# Substitutions in a minibinder against ribosomal RNA small subunit methyltransferase E

The target was ribosomal RNA small subunit methyltransferase E from *Acidaminococcus*.

Target sequence: MYRFFLGKPFADTLEVTGQDAHHMGHVLRMKVGDEVQIVSLDQIAAVMKITAFSKDAVTLETVRILEENHEPTVRVTLYQGLPKQDKMEWIIQKAIELGISEIQPVSMAHCVVRLDEGKTAKKLERWQKIAEAAAKQSKRDIVPVIKAPLPVALALTSCEADLKLMAYEVEEEGSLRRTLQKTPDAKSIALLIGPEGGISGDEFDLAAAHDWQSVSLGPRILRTETAALAALAAIQYETGNLGG

Starting binder sequence: MTVEEYRKKGRAIYDKYIEKGDRVKFQLEAVALAKKAGAEQPDEEAKIYAIYDKNFTEFYRERNR

Modelled complex:
């Protein structure tokens, strides 16, 4: 059964237009009587039945509300140092598959990429559409939000997660596994991953001063996109949200 | 602008976009305002961004209910 995230509030009867209607009718070639899963803008998941096709619209009627929960029991926010090229899009896609709740892009000292206000708007719109597609494909119950980029200093000082982790390449004593085992009751986790150039000494000191815990991801150096996904997978595994 | 002026204007941005649930427009406008306020009040910049983040968290939670 196909799943669609609609940009409309839930209603017992919905008229779908535009890109979603085109996808149902022309790309997927669906018919009257076919059922789809719908997640509304106000995050109500339902099975809906196609009752009509018109020129530019598809009419849906509710069959039942879905009560099933595909969401992890812990909310993880990825604080991602802006990476080069299209790696951010890859990270978004794969982090959503692994159950990320939010992604906070951050500009950091060693970032090569710089975003001005005009480019930020277009990037954020594109990133959010990628998030919608990834949530649909992975059967999430929500679409994770990609937040507007912030300077890392402000992100670190304003974060109020129960557990704040920074993946630090040269960390010798802090382990991700041991840190997670010491705080099994954390309901929100922030995870900072630096860009290709890593986390600077000043950024490390600032994060530590605001209760971010430095952790190692193991003995091998990981690329930024690998580090983000490996850490997230480990968090989800330790918290019972991955591995069956 | 002062922190209290930011709080009032930041909340107005919340109210402007909450009914449609336009998270992108809310974020862009609210962050732009926070950057302006922080530049005018450097010693209060973290507090201004904390206000923004609380409004965003509420916006997201309200639209996910």
């Amino acid at each position: 059964m196909y799943r669609f995230f609609l940009g409309k509030p839930f209603a017992d009867t919905l008229e779908v237009t535009g890109q979603d209607a085109h996808h149902m009718g022309h790309v997927l070639r669906m018919k009257v009587g076919d059922e789809v899963q719908i997640v509304s803008l106000d995050q109500i998941a339902a099975v809906m039945k196609i009752t009509a096709f018109s020129k530019d619209a598809v009419t849906l009627e509710t069959v039942r509300i879905l009560e099933e929960n595909h969401e992890p029991t812990v909310r993880v926010t990825l604080y991602q140092g802006l990476p080069k090229q299209d790696k951010m899009e890859w990270i978004i896609q794969k982090a959503i598959e692994l159950g990320i709740s939010e992604i906070q892009p951050v500009s950091m000292a060693h970032c090569v990429v710089r975003l001005d206000e005009g480019k930020t708007a277009k990037k954020l719109e594109r990133w959010q559409k990628i998030a919608e597609a990834a949530a649909k494909q992975s059967k999430r119950d929500i679409v994770p939000v990609i937040k507007a980029p912030l300077p890392v200093a402000l992100a670190l000082t304003s974060c109020e997660a129960d557990l704040k982790l920074m993946a630090y390449e040269v960390e010798e004593e802090g382990s991700l596994r041991r840190t997670l085992q010491k705080t099994p009751d954390a309901k929100s986790i922030a995870l900072l991953i630096g860009p290709e150039g890593g986390i600077s000494g000043d950024e490390f000191d600032l994060a530590a001063a605001h209760d971010w815990q430095s952790v190692s991801l193991g003995p091998r150096i990981l690329r930024t996109e690998t580090a983000a996904l490996a850490a997230l997978a480990a968090i989800q595994y330790e918290t019972g949200n991955l591995g069956g | 602008m002062t922190v209290e002026e930011y709080r009032k204007k930041g909340r107005a941005i919340y109210d402007k976009y909450i009914e449609k649930g336009d998270r992108v427009k809310f974020q862009l406008e609210a962050v732009a305002l926070a950057k302006k306020a922080g530049a005018e009040q450097p010693d209060e910049e973290a507090k201004i961004y904390a206000i923004y983040d609380k409004n965003f968290t509420e916006f997201y939670r309200e639209r996910n209910r």

All structures, and the binding outcomes drawn from them, were computed rather than measured.

## 1. Y60F

Y60F left computed binding about level with that of the starting binder, the first template. In binder helix 3, Tyr60 lay against target Val145, and phenylalanine kept this contact. The binder shifted, and its Tyr49 gained a hydrogen bond to target Gln104 and contact with Ser158. The hydroxyl at position 60 appeared dispensable, although these gains may have offset its loss. The template stayed unchanged.

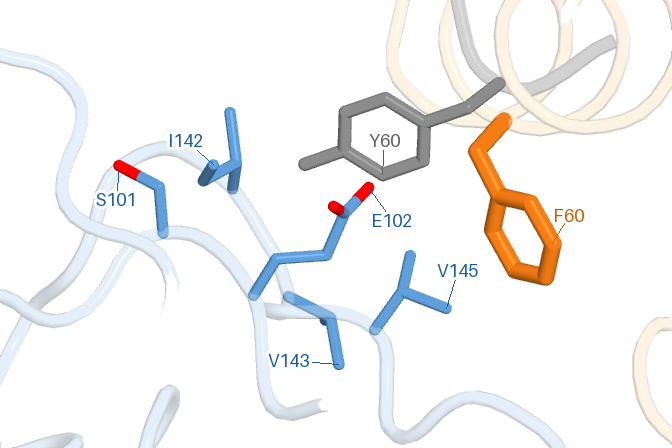
Y60F near target Ile142, Val143 and Val145, with the old side chain in gray, the new one in orange and target residues in blue. Throughout, dashed lines are the polar contacts of just the one model drawn; the text goes by what most predictions agree on, which may be fewer bonds.

## 2. V31L

V31L gave a better predicted binder and became the template. In binder helix 2, Val31 had touched target Ala148, whereas Leu31 reached target Leu150. As the pose adjusted, binder Gln27 settled against target Ala148 but lost its hydrogen bond to the Ile146 backbone. The longer aliphatic side chain probably covered this nonpolar patch more effectively.

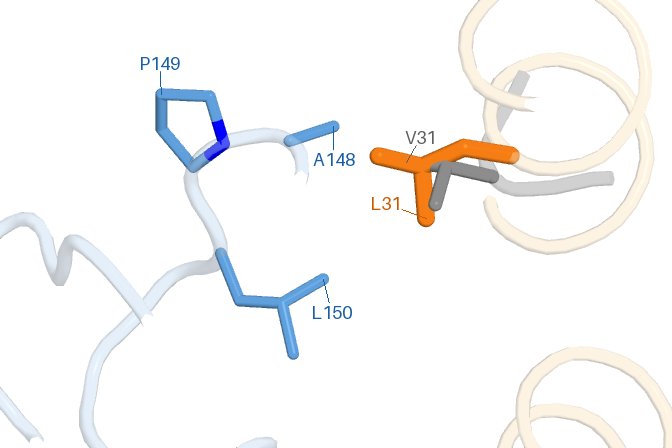
V31L beside target Ala148, Pro149 and Leu150.

## 3. L31Y

With L31Y, predicted binding was weaker, and Leu31 was retained. Tyrosine kept the contact with target Leu150, added Ala148 and hydrogen-bonded to the Pro149 backbone. The binder moved, restoring the bond from its Gln27 to target Ile146, but its Tyr60 lost a hydrogen bond to the target Val143 backbone and its Arg61 approached the similarly charged target Arg75. Accommodating the ring may have cost more elsewhere than it gained locally.

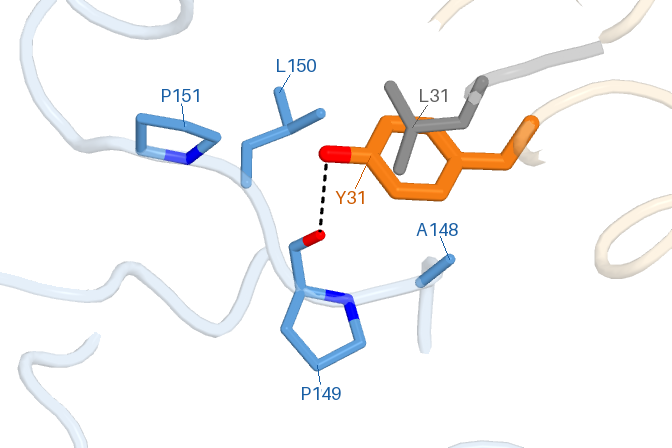
L31Y with the target segment from Ala148 to Pro151.

## 4. L31F/E45R/E62D

Computed binding went down sharply with L31F/E45R/E62D, which was not carried forward. In the template, Leu31 met target Leu150, while in helix 3 Glu45 rested on target Leu154 and Glu62 only grazed target Leu41. The variant could not be placed reliably on the target, so its contacts were unknown, and this design alone did not identify the responsible substitution.

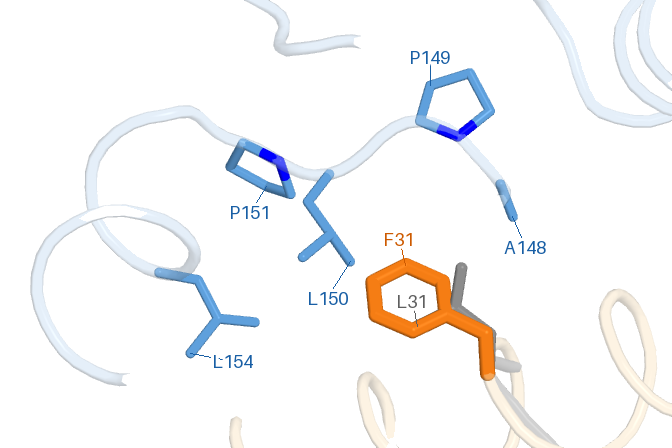
L31F, with the variant overlaid on the template's pose, near target Ala148, Leu150 and Leu154.

## 5. N64F

N64F was predicted to be advantageous and entered the template. Asn64, in the binder's terminal loop, had touched target Leu41, but phenylalanine found no consistent partner, and binder Leu28 lost contact with target Leu124. The contacts did not explain the gain.

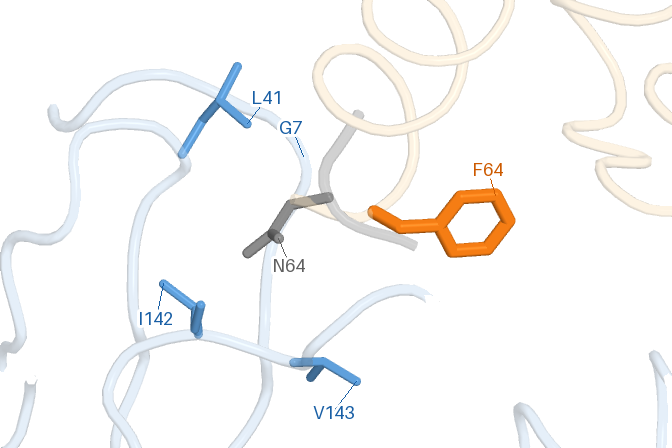
N64F with target Gly7, Leu41, Ile142 and Val143.

## 6. Y49W

Y49W produced a much poorer predicted binder and was set aside. Tyr49, in binder helix 3, had lain across target Leu150, Leu154 and Ser158, and no dependable binding arrangement emerged with tryptophan. The larger indole plausibly did not fit the space that held a single ring.

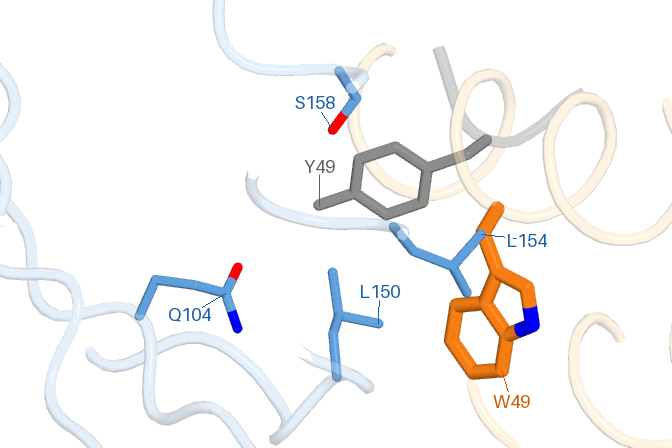
Y49W among target Gln104, Leu150, Leu154 and Ser158.

## 7. L31F

On its own, L31F made the modelled interaction far weaker, so the template kept leucine. Binder Leu31 had contacted target Leu150, whereas the variant's placement was uncertain. This substitution could therefore have sufficed for the loss in design 4. Since valine, tyrosine and phenylalanine all trailed leucine, the site seemed to need reach without the bulk of a rigid ring.

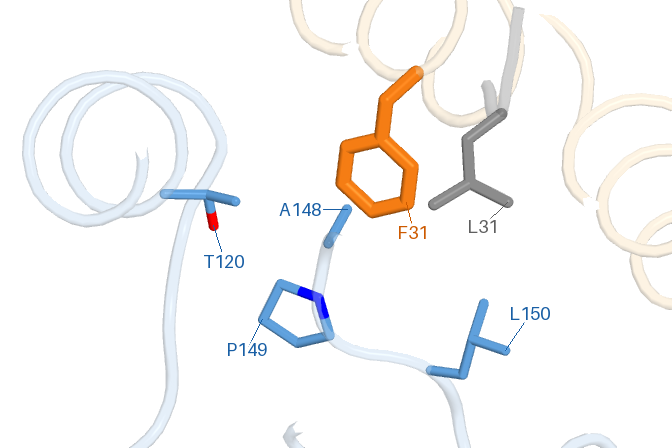
L31F near target Thr120, Ala148, Pro149 and Leu150.

## 8. F56W

F56W was predicted to be severely damaging and was not kept. In binder helix 3, Phe56 had rested on target Val145 and Lys147; tryptophan kept Val145 but exchanged Lys147 for Gln128. The displaced binder formed salt bridges from its Arg23 and Lys35 to target Glu132 and Glu117, respectively. However, its Val24 left target Leu124, and its Gln27 lost both packing and a backbone hydrogen bond at target Ala148. The bulkier ring may have disturbed the seating of helix 2 more than the new charge pairs could repay.

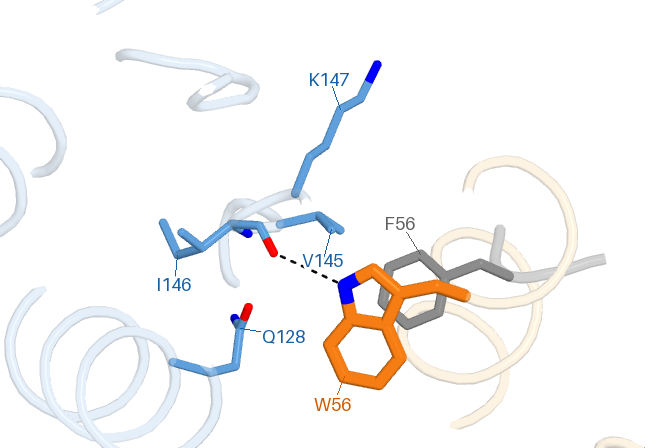
F56W beside target Gln128, Val145, Ile146 and Lys147.

## 9. K35L

Computed binding went up with K35L, and this design became the template. Lys35, in binder helix 2, had no persistent partner, whereas leucine lay against target Pro151. Binder Leu28 also regained target Leu124, although binder Gln27 lost its hold on target Ala148. Proline presents a nonpolar ring, which probably suited leucine better than a flexible, charged lysine.

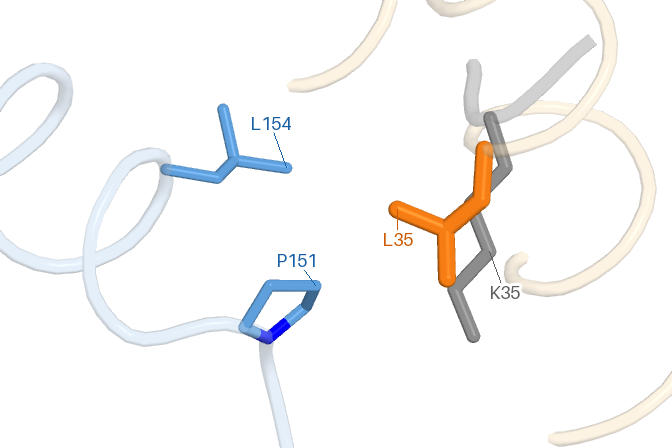
K35L with target Pro151 and Leu154.

## 10. V24E/Y49W/D53Q

Predicted binding was far weaker for V24E/Y49W/D53Q, and the template stood. Val24, in binder helix 2, had touched target Ala121, Leu124 and Glu125. In helix 3, Tyr49 had covered the patch around target Leu154, and Asp53 had formed a salt bridge with target Lys147. The variant had no reliable pose. Y49W had already been damaging alone, so any further cost of placing an acid near target Glu125 or removing the salt bridge remained unresolved.

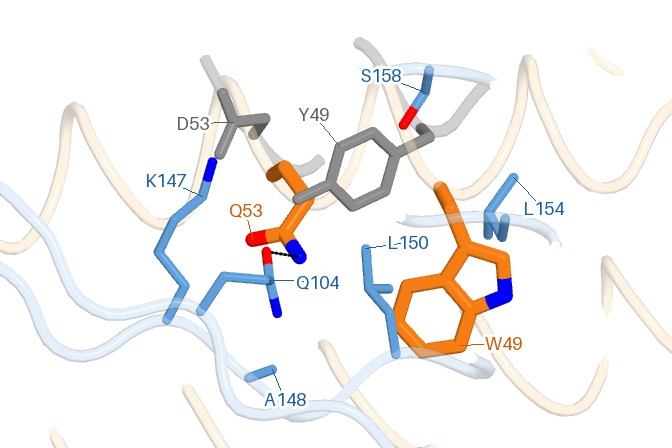
Y49W and D53Q near target Lys147, Leu150, Leu154 and Ser158.

## 11. F56L

F56L was predicted to be tolerated, with no clear gain, and the template was unchanged. Leucine preserved the phenylalanine's contact with target Val145 and added Lys147. Binder Arg23 paired with target Glu132 and binder Gln27 gained packing, while binder Val24 and Leu28 lost some of theirs. These changes may have balanced out, and an aromatic ring appeared unnecessary at position 56.

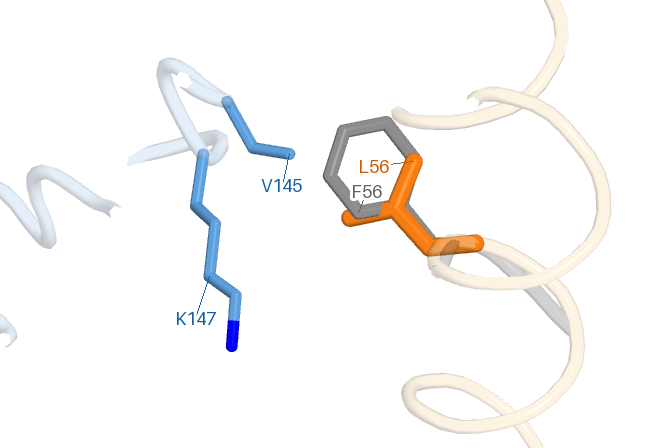
F56L, with the earlier binder superimposed on the new pose, beside target Val145 and Lys147.

## 12. R23L/F56L/F64I

The modelled interaction got stronger with R23L/F56L/F64I, and all three substitutions passed into the template. In binder helix 2, Leu23 touched target Gln128, as arginine had. Binder position 56 exchanged target Val145 for Lys147, and Ile64 lacked a stable contact where Phe64 had brushed target Glu132. Binder Gln27 gained packing against target Leu124 and Lys147 and recovered its hydrogen bond to the Ala148 backbone, which may have helped. Because F56L alone had been neutral, the gain presumably involved one of the other substitutions or their combination.

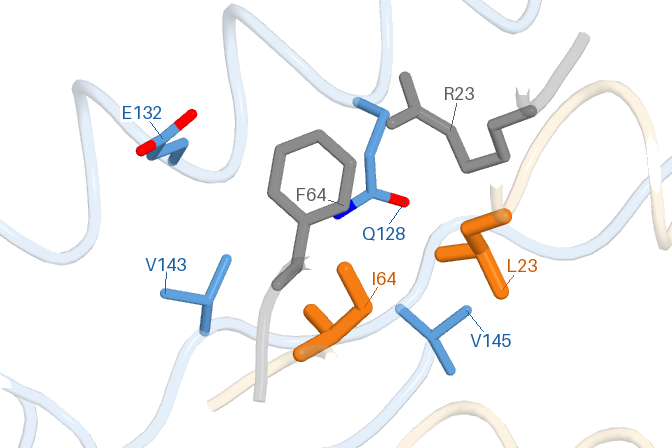
R23L and F64I with target Gln128, Glu132, Val143 and Val145.

## 13. V24S/Y49N/L56Q

V24S/Y49N/L56Q was a far poorer predicted binder and was discarded. Binder Val24 had contacted target Leu124 and Glu125, binder Tyr49 had spanned target Leu150, Leu154 and Ser158, and binder Leu56 had met target Lys147. The polar replacements yielded no trustworthy complex. Loss of nonpolar packing was a likely cause, though no single position could be blamed.

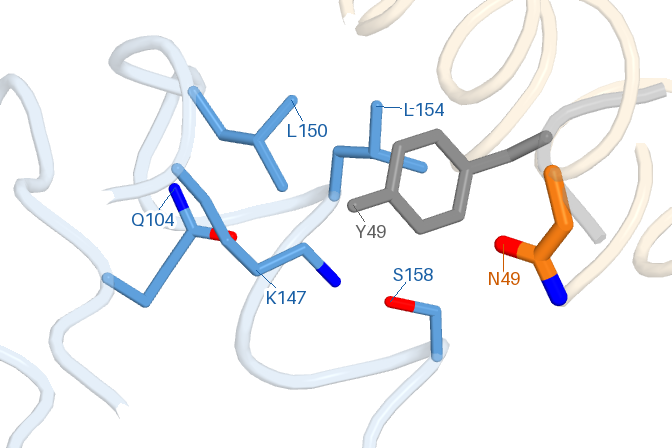
Y49N near target Gln104, Leu150, Leu154 and Ser158.

## 14. L35K

L35K sent computed binding down steeply, and Leu35 stayed in the template. Returning to lysine removed the contact with target Pro151 and supplied no lasting replacement. Together with design 9, this supported the value of a nonpolar side chain against that proline.

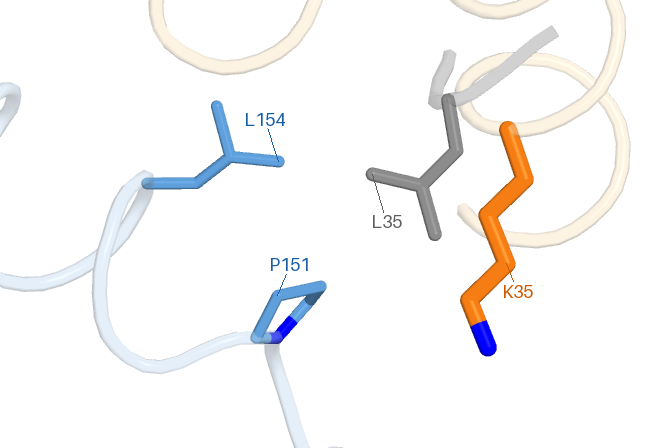
L35K with target Pro151 and Leu154.

## 15. V24E/L35I/R63M

V24E/L35I/R63M was predicted to be highly damaging and was not adopted. In the template, Val24 sat against target Leu124 and Glu125, Leu35 met target Pro151, and Arg63 in helix 3 only skimmed target Gln19. The variant's binding position was unresolved. Repulsion between binder Glu24 and target Glu125 was plausible, as was a poorer fit of the β-branched isoleucine, but neither substitution was tested alone.

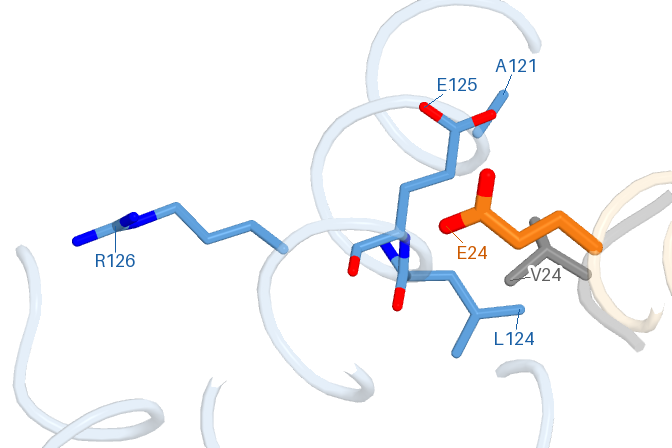
V24E, with the variant overlaid on the template's pose, near target Ala121, Leu124, Glu125 and Arg126.

## 16. G38I

Predicted binding was essentially unchanged by G38I, and the template kept glycine. Gly38, in binder helix 2, had no regular target contact, whereas isoleucine reached target Leu154. Binder Glu45 gained a hydrogen bond to target Thr157, but binder Gln27 parted from target Leu124, possibly cancelling the benefit.

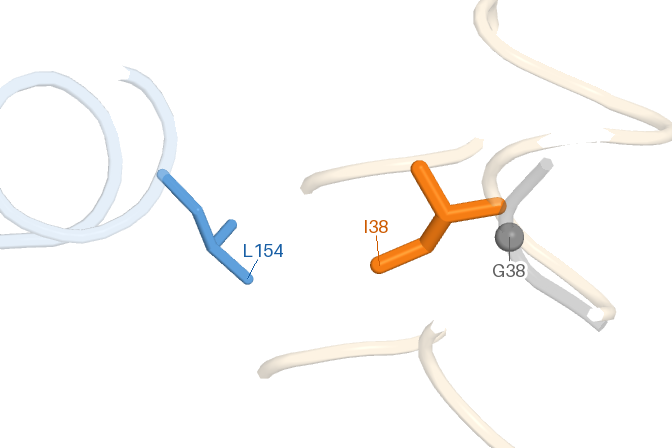
G38I beside target Leu154.

## The final design and the target's preferences

Design 12 was the best of the series and a far better predicted binder than the start, from which it differed by R23L/V31L/K35L/F56L/N64I.

Final binder sequence: MTVEEYRKKGRAIYDKYIEKGDLVKFQLEALALALKAGAEQPDEEAKIYAIYDKNLTEFYRERIR

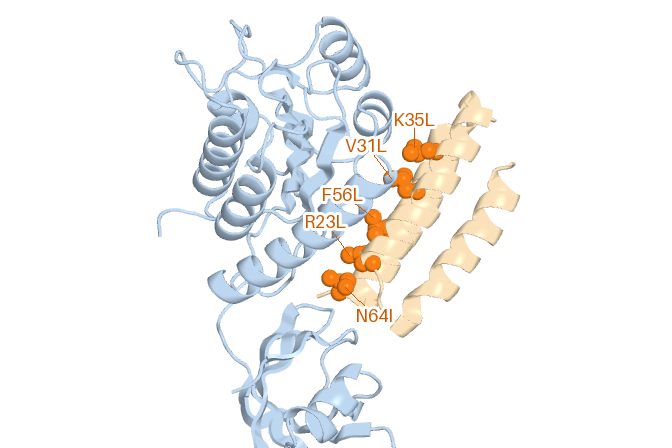
The final complex, with the target in pale blue, the binder in pale orange and side chains that differ from the start as orange spheres.

Two binder helices carried the confidently modelled interface. In helix 2, Leu23, Val24 and Leu28 lay along the target helix spanning Ala121 to Gln128, and binder Gln27 hydrogen-bonded to the backbone of target Ile146 and Ala148. In helix 3, Glu45 and Tyr49 met target Leu154, Asp53 and Leu56 engaged target Lys147, Tyr60 contacted target Val143 and Val145, and Arg61 touched target Leu41.

The predictions most clearly favored leucine at binder positions 31 and 35, against target Leu150 and Pro151, and tyrosine over tryptophan at 49. They accepted leucine or phenylalanine at 56, and tyrosine or phenylalanine at 60. Keeping a small nonpolar residue at 24, an amide at 27 and an acid at 53 was consistent with the models, though not tested in isolation. The predictions disfavored aromatic rings at 31, lysine at 35, tryptophan at 49 or 56, and the joint replacement of positions 24, 49 and 56 with polar side chains.